# Designing a minibinder for the phage regulator AlpA

The target is AlpA, a phage transcriptional regulator from Pseudomonadota.

Target sequence: MQHQTFDIPQTGYVRQIQLVGDYRTGARGVLPFSATTLWRRVRAGTFPAPIKLSRRITCWRAEDVRAWIESAGEATK

Starting binder: MDVRDEYREKLKPYSAKQIKKILARDIKDVGFELEWFLKNTPKDDGGFDEDLDEILEYAAAHLSLIDEAIKEREREEAAQ

Co-folded model of the target and the binder:
């Protein structure tokens, strides 16, 4: 099993497709859950909220996602 | 390998009735995403239509997988 710290940049931003993949094409994301699970966790406050980068591009801060991955690895047990 | 095939595998233990409950849950999560988008994206902002289309396209692809699984289970149940 990989550590699940995929190719997320150290700084900058990631988009939803990079996180959860794309059911339209079959592409995999770096996280092991679906877009609907992502938004459920955002609503519940258990995944970082997205931000609007300059215009209307919805994305997440890379460091917030990395922090979440680190804490989720501890909590899943 | 394909994330769609992984999702189909995740659904295999569930009956049609249980998958319909998953559908109902997932619709709420799509709704939350759309509400967040509408609250955070002014309607006269450039790119509004492109971002909305993307949300709707993801939802349609997701719901098609769920619909496929429900119909599969119903055919299997009718054949038993």
């Amino acid at each position: 099993m990989q550590h699940q710290t995929f190719d997320i940049p150290q700084t900058g931003y990631v988009r939803q497709i990079q996180l959860v993949g794309d059911y339209r094409t079959g592409a995999r994301g770096v996280l092991p859950f679906s877009a609907t699970t992502l938004w459920r966790r955002v609503r519940a406050g258990t995944f970082p909220a997205p931000i609007k980068l300059s215009r209307r591009i919805t994305c997440w801060r890379a460091e917030d996602v990395r922090a979440w991955i680190e804490s989720a690895g501890e909590a899943t047990k | 390998m394909d994330v769609r095939d992984e999702y189909r595998e995740k659904l295999k233990p569930y009956s049609a009735k249980q998958i319909k409950k998953i559908l109902a849950r997932d619709i709420k999560d799509v709704g939350f995403e759309l509400e967040w988008f509408l609250k955070n994206t002014p309607k006269d902002d450039g790119g509004f239509d492109e971002d909305l289309d993307e949300i709707l396209e993801y939802a349609a692809a997701h719901l098609s997988l769920i619909d496929e699984a429900i119909k599969e289970r119903e055919r299997e149940e009718a054949a038993q």

All structures and binding effects here are model predictions, and experiments might show something different.

## D26→S

Binder D26, in helix 2, rests against target T36 and forms a salt bridge with target R40. Can serine stand in?

Predicted binding is reduced, so the starting design remains the baseline. The variant cannot be placed reliably on the target, though losing the negative charge beside R40 is a plausible cause.

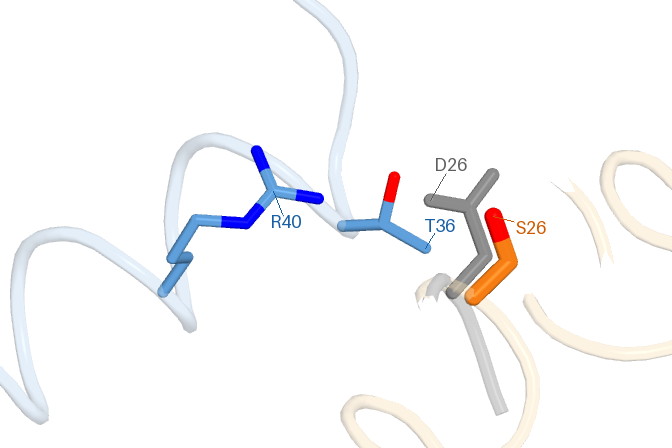
D26→S overlaid on the baseline pose near target T36 and R40, with the old side chain gray, the new one orange and target residues blue. Only one of the repeated predictions is pictured each time, with dashes for its possible hydrogen bonds; the text counts only contacts that most of the models share.

## Y58→N

In helix 3, binder Y58 leans on target D22. What happens when asparagine replaces the ring?

Predicted affinity is much higher, and this variant becomes the baseline. N58 hydrogen-bonds to the backbone of target Y23, while binder E33 gains a hydrogen bond to target Q16. A compact amide probably suits this loop's exposed backbone better than a bulky ring.

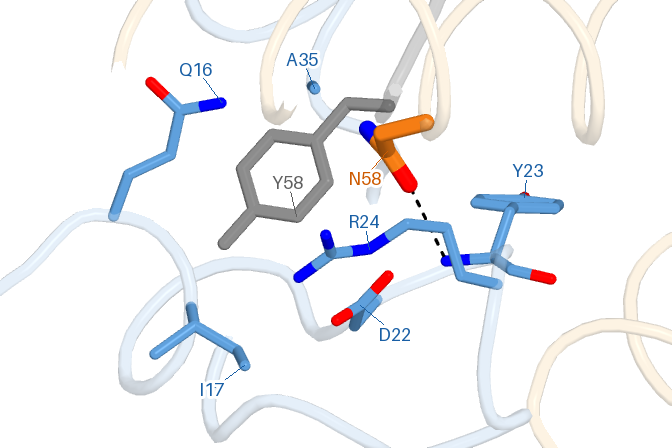
Y58→N with target D22, Y23, R24 and their neighbors.

## E33→Q

Binder E33, in helix 2, lies against target W39 and hydrogen-bonds to it and to target Q16. Does a neutral glutamine make a difference?

Predicted binding is essentially unchanged, and E33 stays. Q33 loses the hydrogen bond to W39 but keeps the other contacts, suggesting that the charge is dispensable.

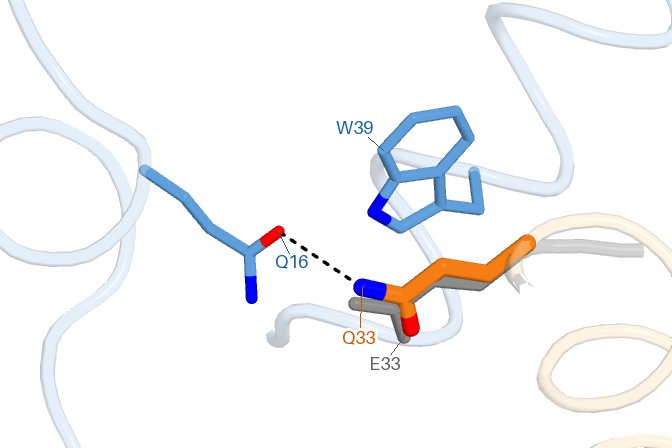
E33→Q beside target Q16 and W39.

## D2→Y

Near the binder's N-terminus, D2 sits against target G26. How does tyrosine fare there?

The substitution is computed to be strongly unfavorable and is dropped. Y2 only grazes target R28, and binder V3 loses its backbone hydrogen bond to G26, although new contacts form elsewhere. The ring may disturb how the terminus lies along this target loop.

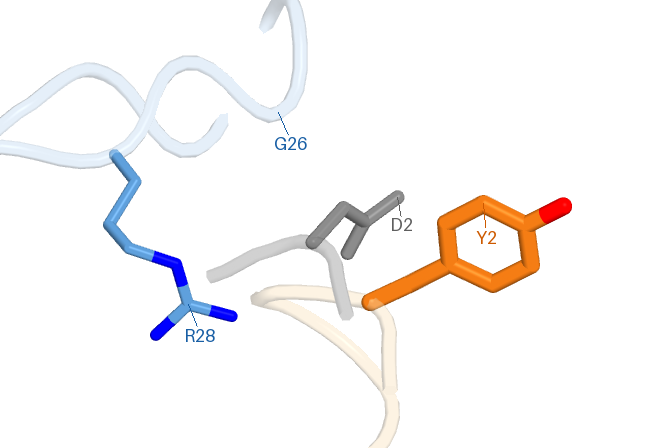
D2→Y near target G26 and R28.

## H62→L

Binder H62, in helix 3, contacts target Y23 and T36. What does leucine do in its place?

Predicted affinity is about the same, so the baseline keeps histidine. L62 touches the same partners, suggesting that filling the space matters more than polarity. Elsewhere, binder D44 gains a salt bridge to target R55, while binder E33 loses its hydrogen bonds.

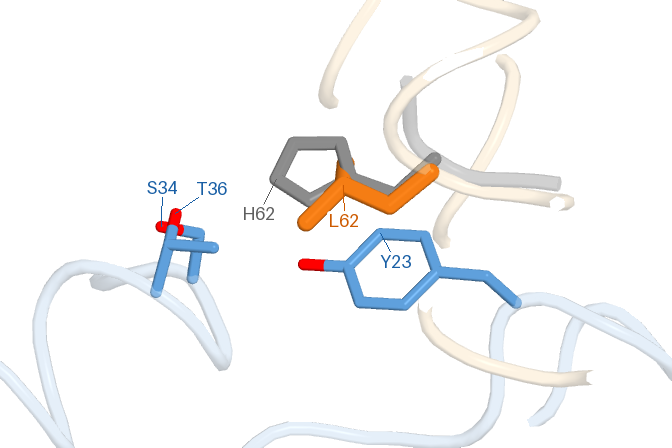
H62→L with target Y23, S34 and T36.

## G47→D

Binder G47, early in helix 3, brushes target R56. What if it becomes aspartate?

Predicted binding stays roughly level, and the substitution is not kept. D47 forms a salt bridge with R56, but binder D45 loses its packing against that arginine, so one contact may simply replace another.

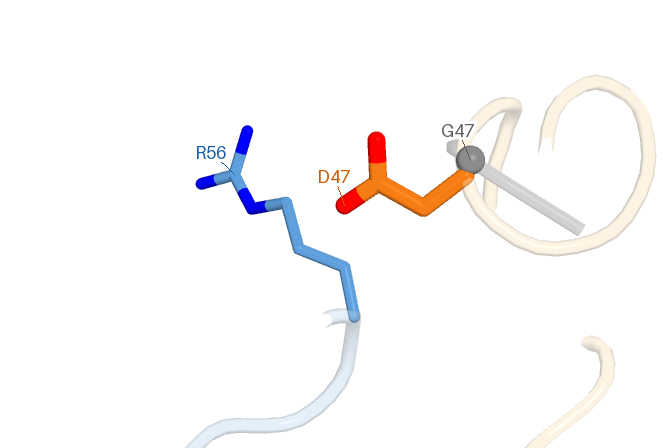
G47→D next to target R56.

## D51→A

A turn further along, binder D51 has only marginal contact with target R56 in the baseline. Does trimming it to alanine matter?

The change is computed to be about neutral, and the baseline stands. A51 has no lasting target contact, so the aspartate was probably contributing little.

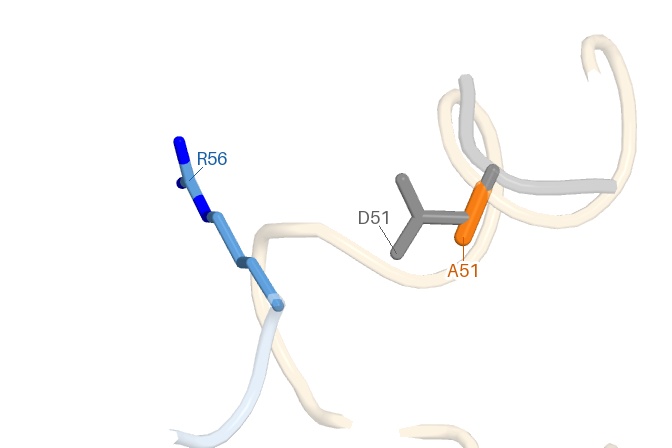
D51→A near target R56.

## R25→D

Binder R25, in helix 2, lies against target R40 despite their shared positive charge. What does reversing its charge do?

The variant is predicted to bind more weakly, so R25 stays. D25 hardly reaches R40, which suggests that contact from the long arginine side chain is worth more than an opposite charge on a short one.

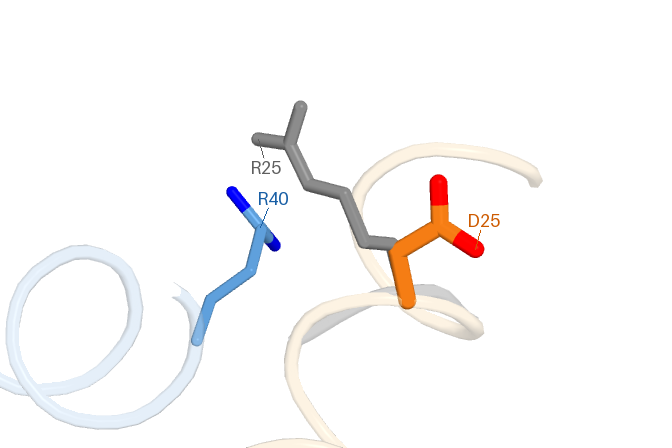
R25→D beside target R40.

## D51→E

Binder D51 still only skims target R56. What comes of glutamate, with the same charge and an extra methylene?

Predicted binding is improved, and E51 joins N58 in the baseline. It forms a salt bridge with target K52 and a hydrogen bond with target T58. The added length apparently brings these strand residues within reach.

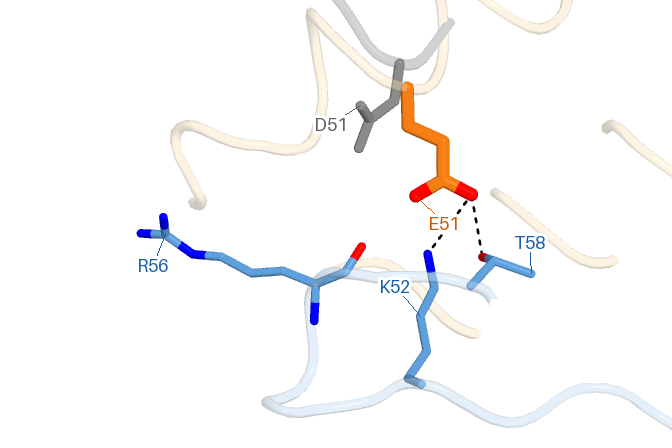
D51→E with target K52, R56 and T58.

## E57→G

Binder E57, in helix 3, rests on target R24 and forms a salt bridge with it. What if the side chain is removed?

The substitution is computed to be favorable and is carried forward. G57 scarcely meets R24, but binder D53 takes over the salt bridge. Binder R4 gains a hydrogen bond to the backbone of target Y23, while binder V3 loses its own to target G26. This rearrangement may help, but the contacts do not clearly explain the gain, especially as glycine usually destabilizes helices.

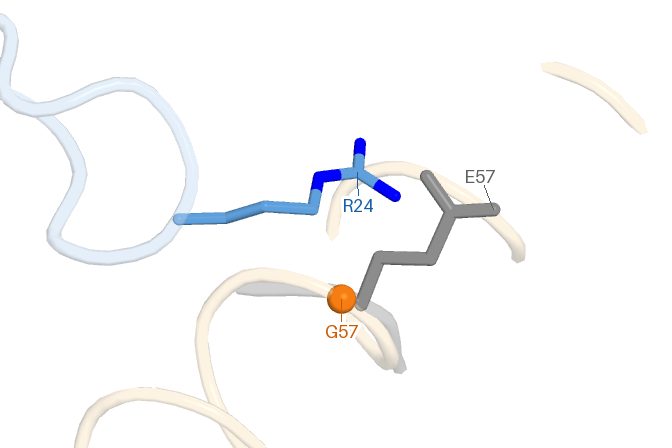
E57→G beside target R24.

## D26→Q

In this baseline, binder D26 still touches target T36 and pairs with target R40. Can the longer, neutral glutamine serve?

Predicted affinity is much lower, and D26 stays. Q26 hydrogen-bonds to T36 but cannot form the salt bridge, and binder D53 also loses its bridge to target R24. The new hydrogen bond seems a poor trade for charge pairing.

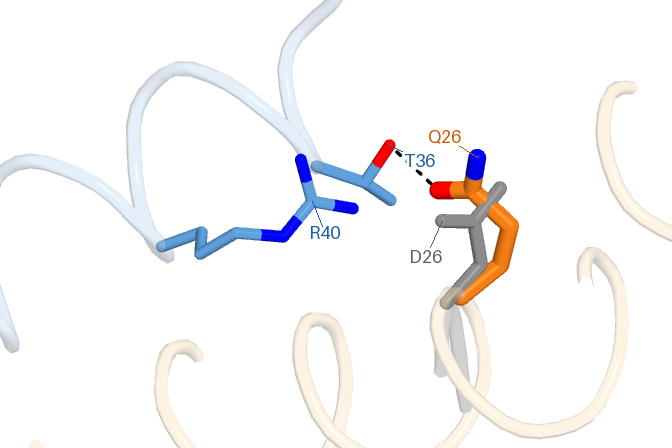
D26→Q with target T36 and R40.

## N58→L

Binder N58 contacts target D22 and hydrogen-bonds to the backbone of target Y23. How does the similarly sized leucine compare?

This variant is predicted to bind more weakly and is set aside. L58 nestles against target I17, D22 and R24, but its side chain cannot hydrogen-bond, and binder E33 loses its hydrogen bonds too. Asparagine's advantage likely comes from its amide, beyond size alone.

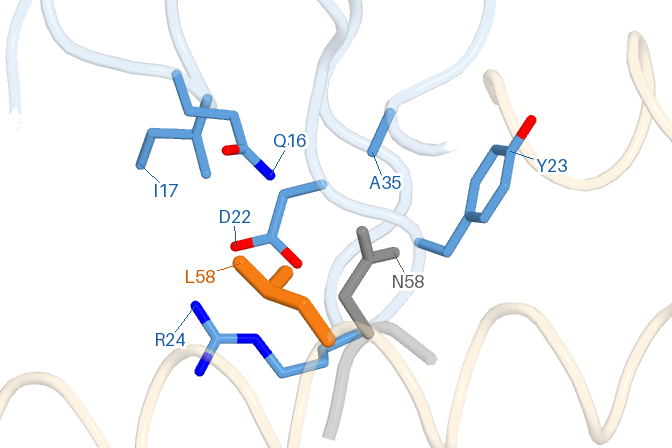
N58→L among target residues including I17, D22, Y23 and R24.

## D26→H

Can histidine take over binder D26's contact with target T36 and its pairing with target R40?

Predicted binding is reduced, and the baseline holds. H26 still meets T36, but the salt bridge is gone, probably because a mostly neutral ring cannot replace a carboxylate.

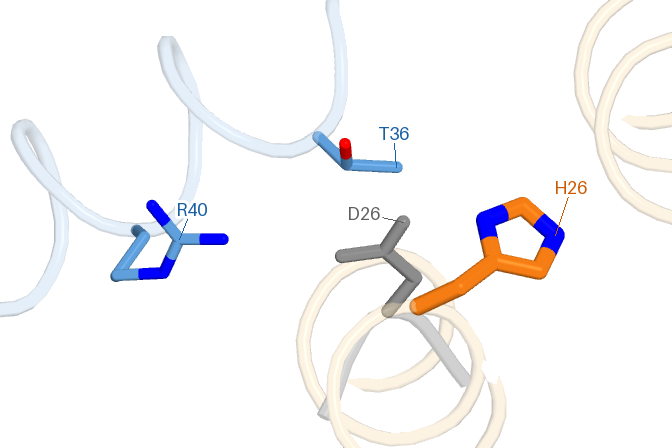
D26→H near target T36 and R40.

## E51→L

Binder E51 makes polar links to target K52 and T58. What does a hydrophobic leucine do here?

The change is computed to be unfavorable, so E51 is retained. L51 settles against target R56 instead, and binder T41 loses its hydrogen bond to K52. The site appears to reward polarity as well as reach.

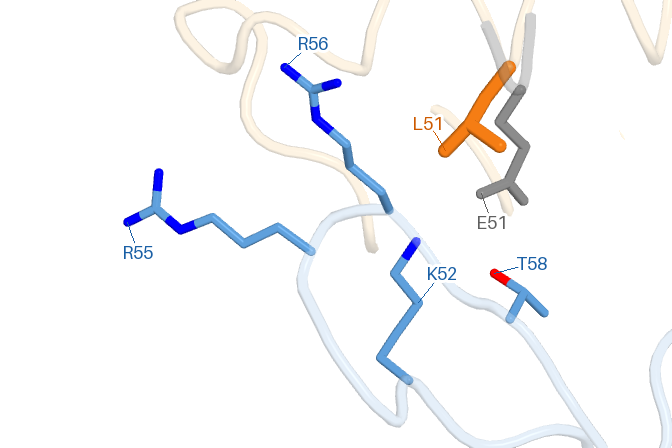
E51→L with target K52, R55, R56 and T58.

## D26→S on the current baseline

With N58, E51 and G57 in place, binder D26 keeps its contacts with target T36 and R40. How does serine fare in this setting?

Predicted affinity is again lower, and aspartate stays. S26 touches T36 but has no salt bridge to R40. Other contacts shift too, but the missing charge is common to every replacement tried here and is the likeliest cause.

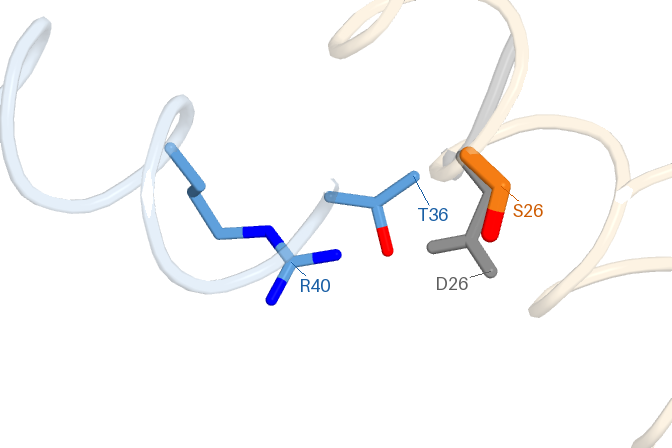
D26→S beside target T36 and R40.

## R25→W

Binder R25 still lies along the like-charged target R40. What happens with a large, neutral tryptophan?

Predicted binding is sharply reduced, and the variant is discarded. W25 makes only glancing contact with R40, and binder R4 loses its hydrogen bond to target Y23, though binder D29 gains a salt bridge to target R43. As with aspartate, lost packing may contribute, but the contacts do not explain so large a drop.

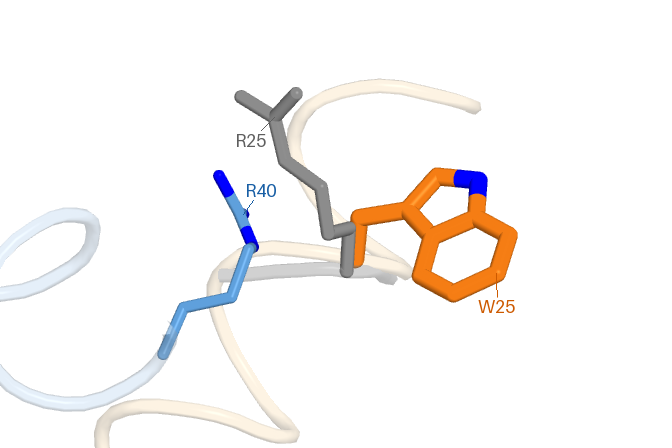
R25→W next to target R40.

## What the predictions favor against AlpA

The best design carries D51→E/E57→G/Y58→N and is predicted to bind much more tightly than the start.

Final binder: MDVRDEYREKLKPYSAKQIKKILARDIKDVGFELEWFLKNTPKDDGGFDEELDEILGNAAAHLSLIDEAIKEREREEAAQ

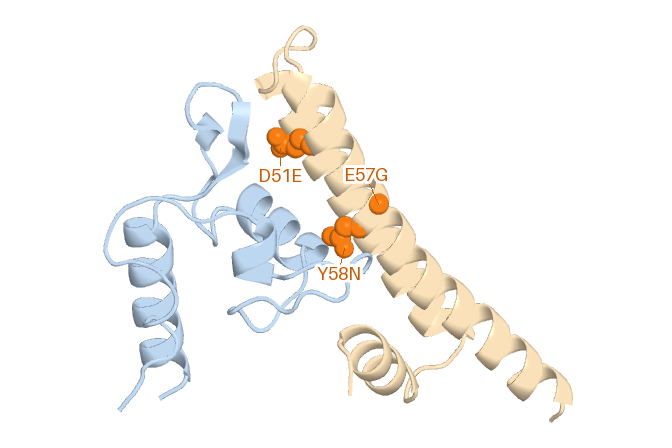
The final complex, with the target pale blue, the binder pale orange and the side chains that differ from the start as orange spheres.

The predictions favor acidic side chains that reach this target's basic residues. Binder D26 pairs with target R40, and binder position 51 does best as a glutamate reaching target K52 and T58. Position 58 prefers asparagine, which bonds to the backbone of target Y23. More acid is not automatically better: binder position 47 gains nothing from it, 57 does better as glycine, and 25 prefers arginine.

Binder F32 and W36 cover target W39, while binder Y7, A61 and L65 surround target Y23, although none of these was varied. Binder position 33 tolerates glutamine, and 62 tolerates leucine. The predictions argue against removing the binder's charge at 26, and against leucine at 51 or 58, tyrosine at 2 or 58, and aspartate or tryptophan at 25.